Side-chain replacements in a nanobody against profilin

The surface of vertebrate profilin covered by this nanobody is formed mainly by helices near the two ends of the chain, with short stretches of adjoining loop. The structures and binding effects described here, however plausible, are computed predictions and have not been measured.

Target sequence: MSWNSYVDNMMADGQCQDAAIAGYKDNPGVWAKVDGGSFEHISKADIDALLCKDTSHMFTNGLNLGKDRCSALRHNFETDSTLDLRTKSKDGGPTYNITVGKGVQCLVFAKGKEGVHGGVVNKKVYDMIVYLKKSGY

Starting nanobody: EVQLVESGGGLVQAGGSLRLSCAASGSSSNFDFARWYRQAPGKQRELVASIYLFGSTTYVDSVKGRFTISRDNAENTLYLQMNSLKPEDTAVYYCWDFDPLHTNIEYWGQGTQVTVSS

A model of the two together, with the target as the first chain:
Amino acid sequence: MSWNSYVDNMMADGQCQDAAIAGYKDNPGVWAKVDGGSFEHISKADIDALLCKDTSHMFTNGLNLGKDRCSALRHNFETDSTLDLRTKSKDGGPTYNITVGKGVQCLVFAKGKEGVHGGVVNKKVYDMIVYLKKSGY
Amino acid sequence: EVQLVESGGGLVQAGGSLRLSCAASGSSSNFDFARWYRQAPGKQRELVASIYLFGSTTYVDSVKGRFTISRDNAENTLYLQMNSLKPEDTAVYYCWDFDPLHTNIEYWGQGTQVTVSS
Repeated sequence: MSWNSYVDNMMADGQCQDAAIAGYKDNPGVWAKVDGGSFEHISKADIDALLCKDTSHMFTNGLNLGKDRCSALRHNFETDSTLDLRTKSKDGGPTYNITVGKGVQCLVFAKGKEGVHGGVVNKKVYDMIVYLKKSGY
Repeated sequence: EVQLVESGGGLVQAGGSLRLSCAASGSSSNFDFARWYRQAPGKQRELVASIYLFGSTTYVDSVKGRFTISRDNAENTLYLQMNSLKPEDTAVYYCWDFDPLHTNIEYWGQGTQVTVSS
């Protein structure tokens, strides 16, 4: 209910095609999503893989996020609270940049539209994570 | 408790301009998620403009290029700059504020009348 406002915020400027927020601590599960978006189907297994201590697996084998298969580009959870990913092409189609932000209690997801630079997606997620952490999330 | 008070409405000729203000009082309002709505006589209230946490804005198509939503955190005030006004912009304008992390309550102003004469 109230968490949908933060998804709406990330979607508002038209740069992202999808966004979501999911808890990983005391209140696990998807808190907010875009209905019909690729993040709608993020599973517990997807979240566990994102939080795995051994980050080598995501660079070697990649990750699933809902319906997307992704390559890891940059894992910075310990420094700037973000993880940059890129979707793998389906049948020669476009790829998209995704950033995952790690807050105190939740993960923030944003997926750029075609042609949207990874830095734009990253800044959007980073700014949200900084904001949420100030309120203990 | 948050109270929203709109001002700046009035009668103006078509092609003119008005600037609406919405002052917030109370301990927690920062207009993090803020909107202007309007309601013309006999019609449903409609969204006019939104401003989001980090300054992104959206507008209904009928006002794009003519209206600008903004906020001033130091003055705790939301604004709607309305240029090139048309008779169809005649309505009561309401501000709306929502703070999901603190109160999780939608706050509405009482409205200010804007009347655009031809």

Numbering runs sequentially along each chain, without an antibody scheme. At the start, the binder's Phe33 (CDR1) and Tyr52 (CDR2) lie along the target's first helix. Binder Leu53 (CDR2) and Leu101 (CDR3) each span target Tyr6 and Tyr131, while binder Asp32 (CDR1) hydrogen-bonds to that Tyr131. Each design is made from the best design so far and compared with it.

Ile105Glu, in CDR3, ranks far lower than the start. The isoleucine has no lasting contact with profilin, and the variant cannot be placed reliably on the target. The contacts do not explain the drop.

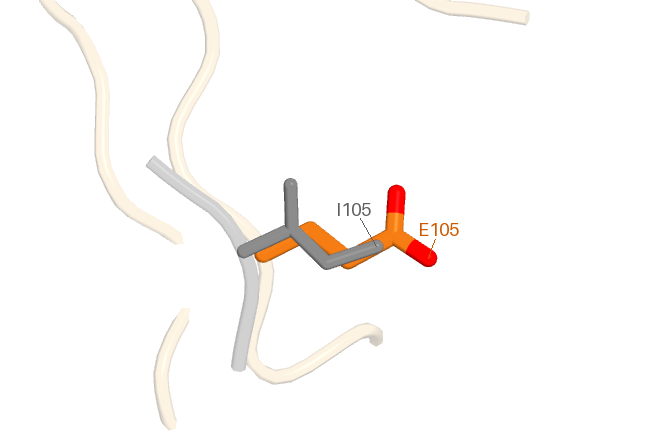
Ile105Glu has no target residue near enough to draw; close-ups show the old side chain in gray, the new one in orange and target residues in blue. Each close-up shows one of several predicted models, with close polar atoms joined by dashes; the text counts only contacts that most of the models share.

Asn104Asp, next door, ranks much lower. The asparagine only grazes target Met1 and Ser2, and with aspartate the binding position becomes uncertain. The shape hardly changes, so the added charge or the lost amide donor may be responsible.

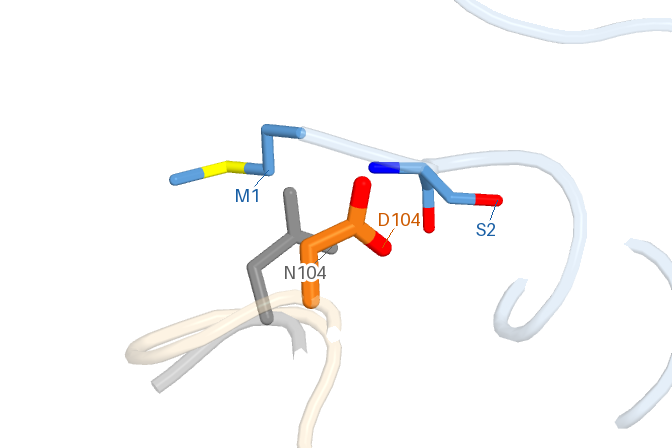
Asn104Asp with target Met1 and Ser2.

With Leu53Arg, the design ranks far lower. The leucine rests against target Tyr6, Met128 and Tyr131, and its backbone hydrogen-bonds to Asn9. No dependable complex emerges with arginine, whose long, charged side chain probably suits this hydrophobic patch poorly.

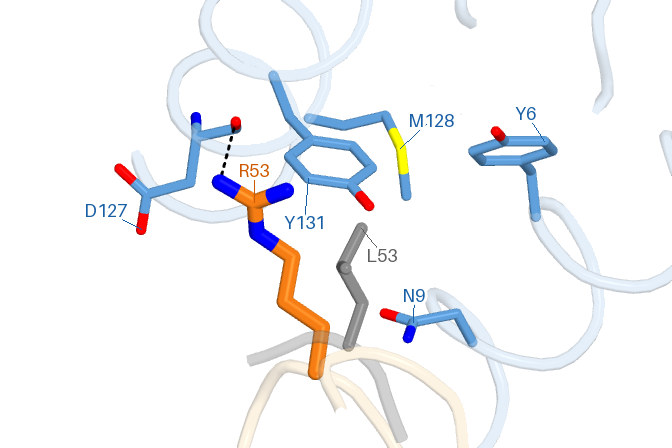
Leu53Arg among target Tyr6, Asn9, Met128 and Tyr131.

Tyr52Leu + Leu53Val + Leu101Phe ranks much lower. The binder's Tyr52 covers target Asp8, Asn9 and Ala12, and its Leu101 nestles among Trp3, Tyr6, Tyr131 and Tyr137. The variant has no trustworthy placement. All the new side chains are hydrophobic, so shape may be the problem, though none can be singled out.

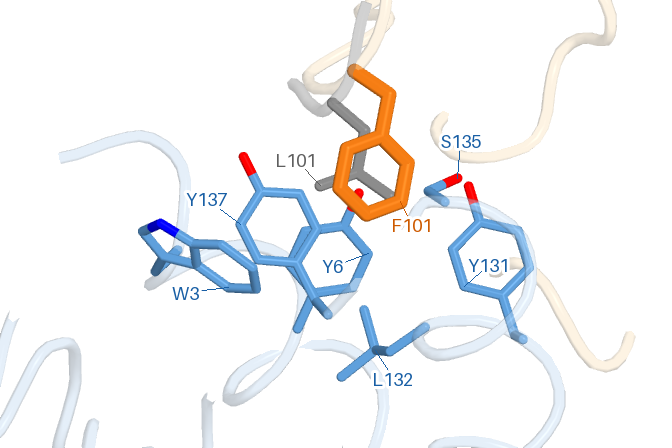
Leu101Phe, laid onto the earlier pose, with target Trp3, Tyr6, Tyr131 and Tyr137.

Phe33Tyr ranks far lower. The phenylalanine lies against target Ser5, Tyr6 and Asn9, and adding a hydroxyl leaves the complex poorly defined. There may be no room for a longer, more polar ring.

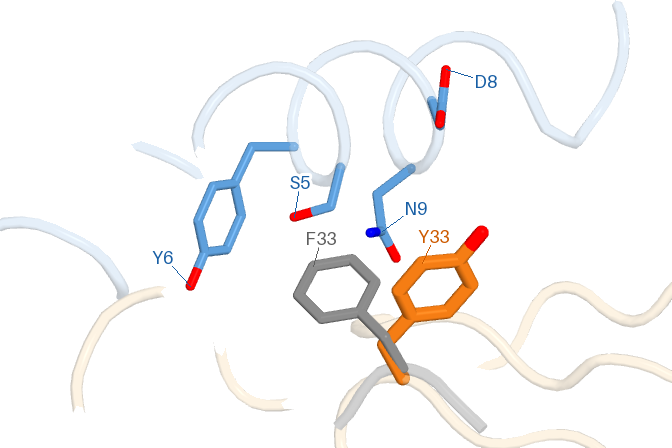
Phe33Tyr with target Ser5, Tyr6, Asp8 and Asn9.

Asp32Val + Phe33Val + Tyr52Arg also ranks far lower, so the start remains the best design so far. Valine cannot keep the hydrogen bond to target Tyr131, and both rings along the first helix are gone. Any of these losses could explain why the variant finds no clear position.

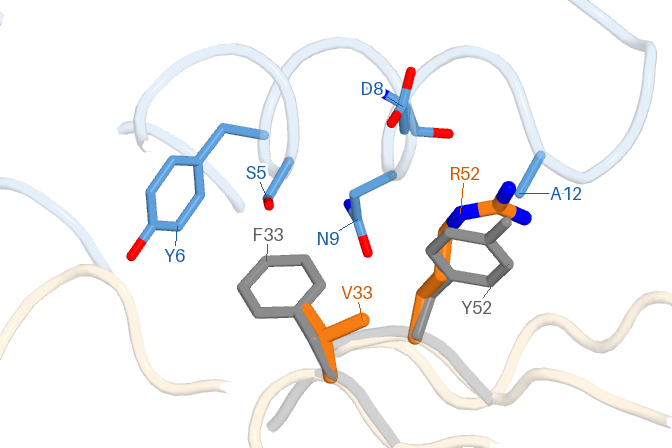
Tyr52Arg and Phe33Val, laid onto the earlier pose, with target Ser5, Tyr6, Asp8, Asn9 and Ala12.

Ser56Thr + Phe98His + Ile105Glu ranks higher and is carried forward. In CDR2, threonine leans on target Ala12 and Asp13, which serine only brushed. In CDR3, histidine exchanges phenylalanine's packing against target Ser2 for light contact with Ser2 and Ser5. Glu105 stays clear of profilin. The credit cannot be divided, but a replacement that is costly alone is evidently tolerated in this company.

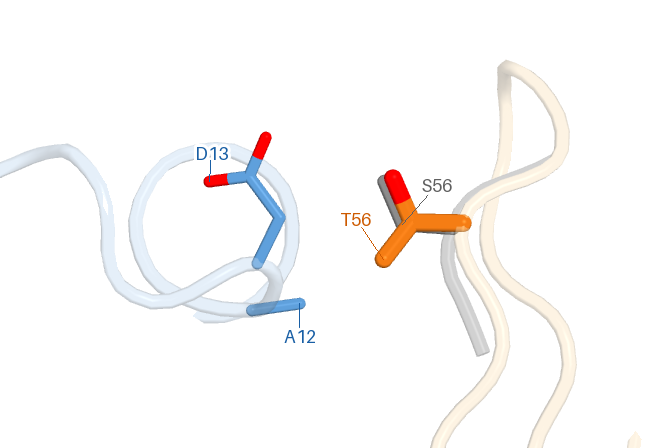
Ser56Thr beside target Ala12 and Asp13.

Asp32Glu + Phe33Met + Pro100Gly ranks about level and is not kept. Glutamate preserves the hydrogen bond to target Tyr131 and adds packing there. Methionine keeps target Ser5 and Tyr6 but loses Asn9, while glycine in CDR3 gives up most of proline's contact with Ser2 and Tyr6. Elsewhere, binder Arg35 gains a salt bridge to target Asp8, binder Leu53 meets Asn9, and binder His98 hydrogen-bonds to the Ser2 backbone. Gains and losses may cancel.

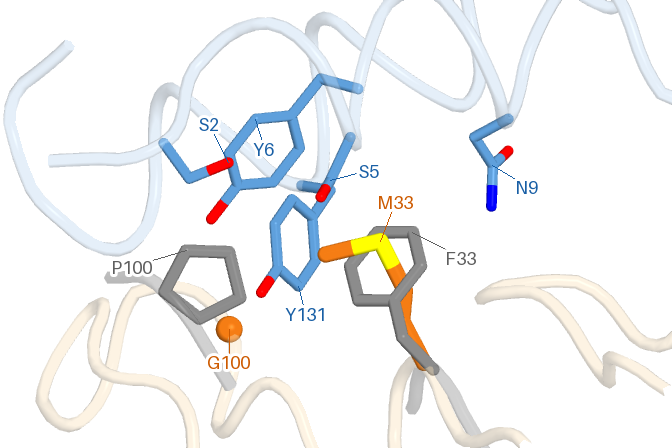
Phe33Met and Pro100Gly with target Ser2, Ser5, Tyr6, Asn9 and Tyr131.

For Tyr52Asp + Phe54Tyr + Leu101Phe, the ranking is much lower. The binder's Phe54, in CDR2, normally lies over target Asp127, Met128 and Tyr131, but this variant cannot be positioned with confidence. Aspartate near target Asp8 could be repelled, or either new ring could crowd its site.

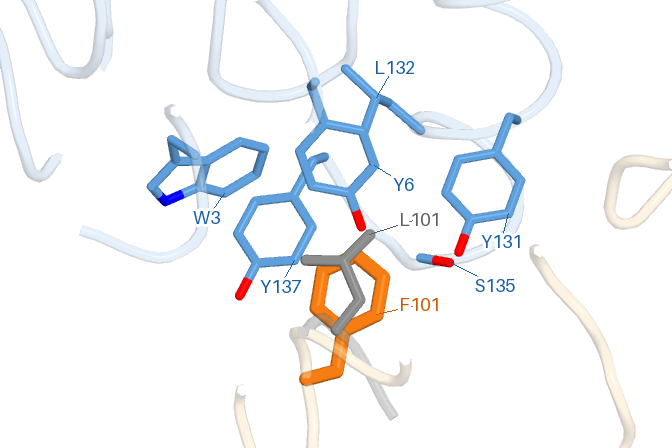
Leu101Phe with target Trp3, Tyr6, Tyr131, Leu132 and Tyr137.

Thr56Ile ranks far higher and becomes the best design so far. Threonine's packing against target Ala12 and Asp13 gives way to lighter contact spread over Asn9, Ala12, Asp13 and Lys124. Meanwhile binder Leu53 settles against target Asn9, and binder Thr58 against Ala12. The larger nonpolar side chain may help seat CDR2 as a whole, since its own contacts hardly account for the gain.

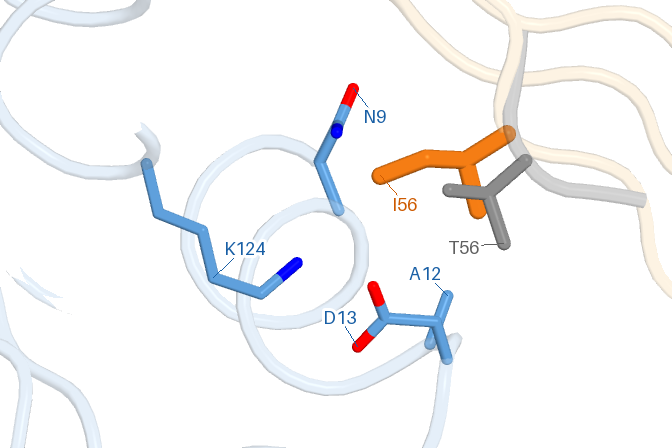
Thr56Ile with target Asn9, Ala12, Asp13 and Lys124.

Phe54Val ranks far lower. The ring spanning target Asp127, Met128 and Tyr131 is removed, and the predicted arrangement becomes unreliable. Valine is hydrophobic too, but probably too short to cover this stretch of helix.

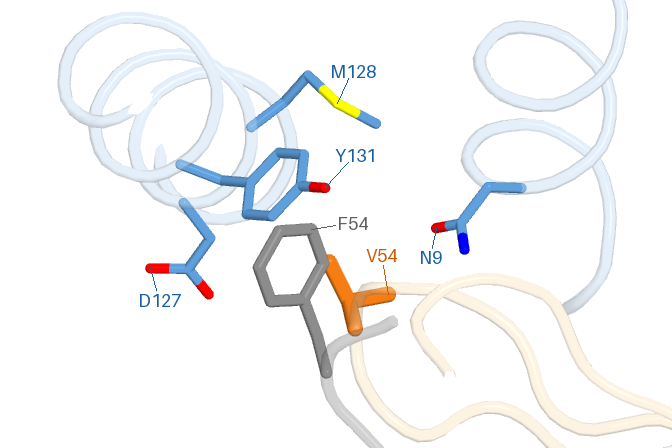
Phe54Val with target Asp127, Met128 and Tyr131.

Phe33Ile ranks higher and is kept. Isoleucine holds on to target Ser5 and Tyr6 while releasing Asn9. Around it, binder Arg35 forms a salt bridge with target Asp8, binder His98 presses against Ser5, and binder Pro100 reaches Trp3. A smaller hydrophobic side chain seems to let its neighbours approach the first helix, consistent with the similar salt bridge in the Met33 design.

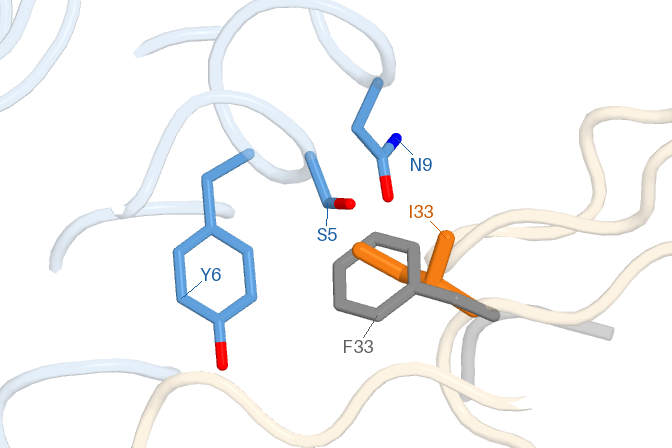
Phe33Ile with target Ser5, Tyr6 and Asn9.

Ile56Gly ranks much lower. In the best design so far, the isoleucine rests on target Ala12, whereas glycine makes no persistent contact. Lost nonpolar cover and a more flexible CDR2 are both plausible causes.

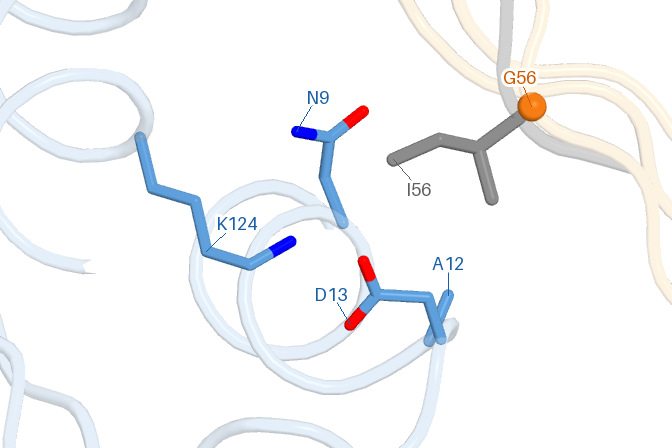
Ile56Gly with target Asn9, Ala12, Asp13 and Lys124.

With Ile33Gln, the ranking falls far lower. Glutamine gains a hydrogen bond to target Ser5 but leaves Tyr6. Binder His98 loses both its hydrogen bond and its packing with Ser5, and binder Pro100 parts from Trp3. The new polar bond apparently cannot repay the disruption around it.

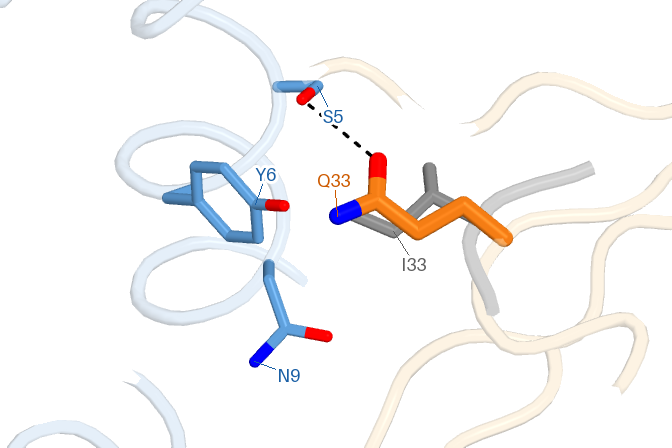
Ile33Gln with target Ser5, Tyr6 and Asn9.

His98Phe, a return to the starting residue, ranks lower. Histidine touches and hydrogen-bonds to target Ser5, while phenylalanine lies against Ser2 instead, and binder Pro100 loses target Trp3. In this background histidine helps in its own right, probably because its ring can pair with the serine.

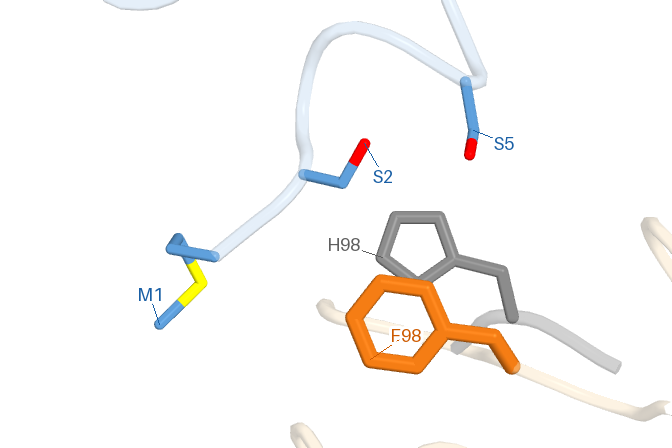
His98Phe with target Met1, Ser2 and Ser5.

Leu53Trp + His98Thr + Leu101Ile ranks far lower. The replacements alter both leucines bridging target Tyr6 and Tyr131, along with the histidine at Ser5, and no reliable complex results. Tryptophan's bulk, threonine's short reach or isoleucine's different branching could each contribute.

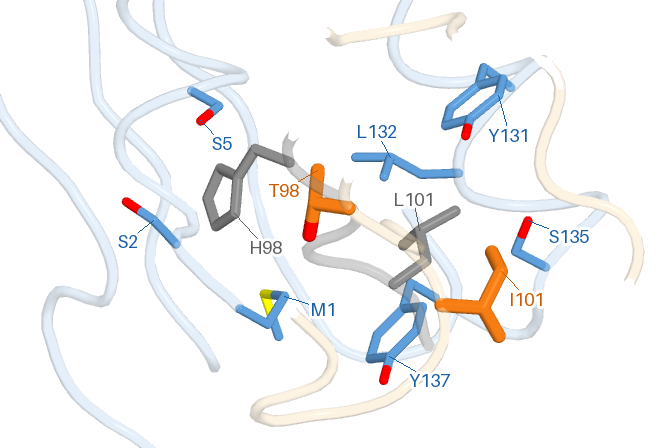
Leu101Ile and His98Thr with target Ser2, Ser5, Tyr131, Leu132 and Tyr137.

Tyr52Gln + Leu53Phe + Leu101Pro ranks much lower. Glutamine removes the ring over target Asp8, Asn9 and Ala12, phenylalanine enlarges position 53, and proline shortens and constrains position 101. The binder's placement is again uncertain, and the causes cannot be separated.

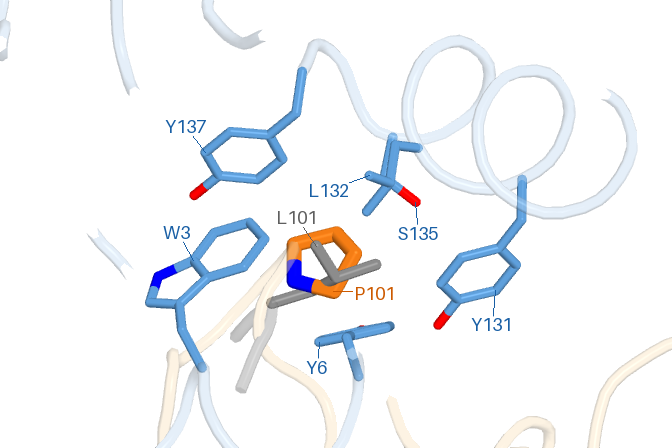
Leu101Pro with target Trp3, Tyr6, Tyr131, Leu132 and Tyr137.

The best design overall carries Phe33Ile + Ser56Ile + Phe98His + Ile105Glu. It ranks far higher than the start, and its interface is predicted with confidence.

Final nanobody: EVQLVESGGGLVQAGGSLRLSCAASGSSSNFDIARWYRQAPGKQRELVASIYLFGITTYVDSVKGRFTISRDNAENTLYLQMNSLKPEDTAVYYCWDHDPLHTNEEYWGQGTQVTVSS

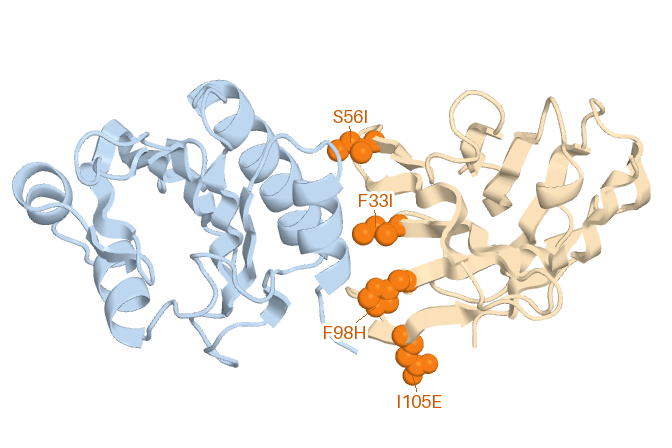
The final complex, with profilin in pale blue, the nanobody in pale orange and side chains that differ from the start as orange spheres.

On this surface, the predictions favor a closely fitted hydrophobic centre. Binder Leu53 and Leu101 bridge target Tyr6 and Tyr131, with Leu101 also meeting Trp3, Leu132 and Tyr137. Binder Phe54 covers target Met128 and its neighbours, and binder Tyr52 covers Asp8, Asn9 and Ala12. Every design that changes one of these binder residues ranks far lower, although positions 52 and 101 are never changed alone.

Around that centre, the predictions favor isoleucine at binder position 33, against target Ser5 and Tyr6, and at 56, against Ala12. Polar support comes from binder His98 with target Ser5, Arg35 with Asp8, and Asp32 with Tyr131. They argue against arginine at 53, valine at 54, tyrosine or glutamine at 33, glycine at 56 and, at least in the starting background, aspartate at 104.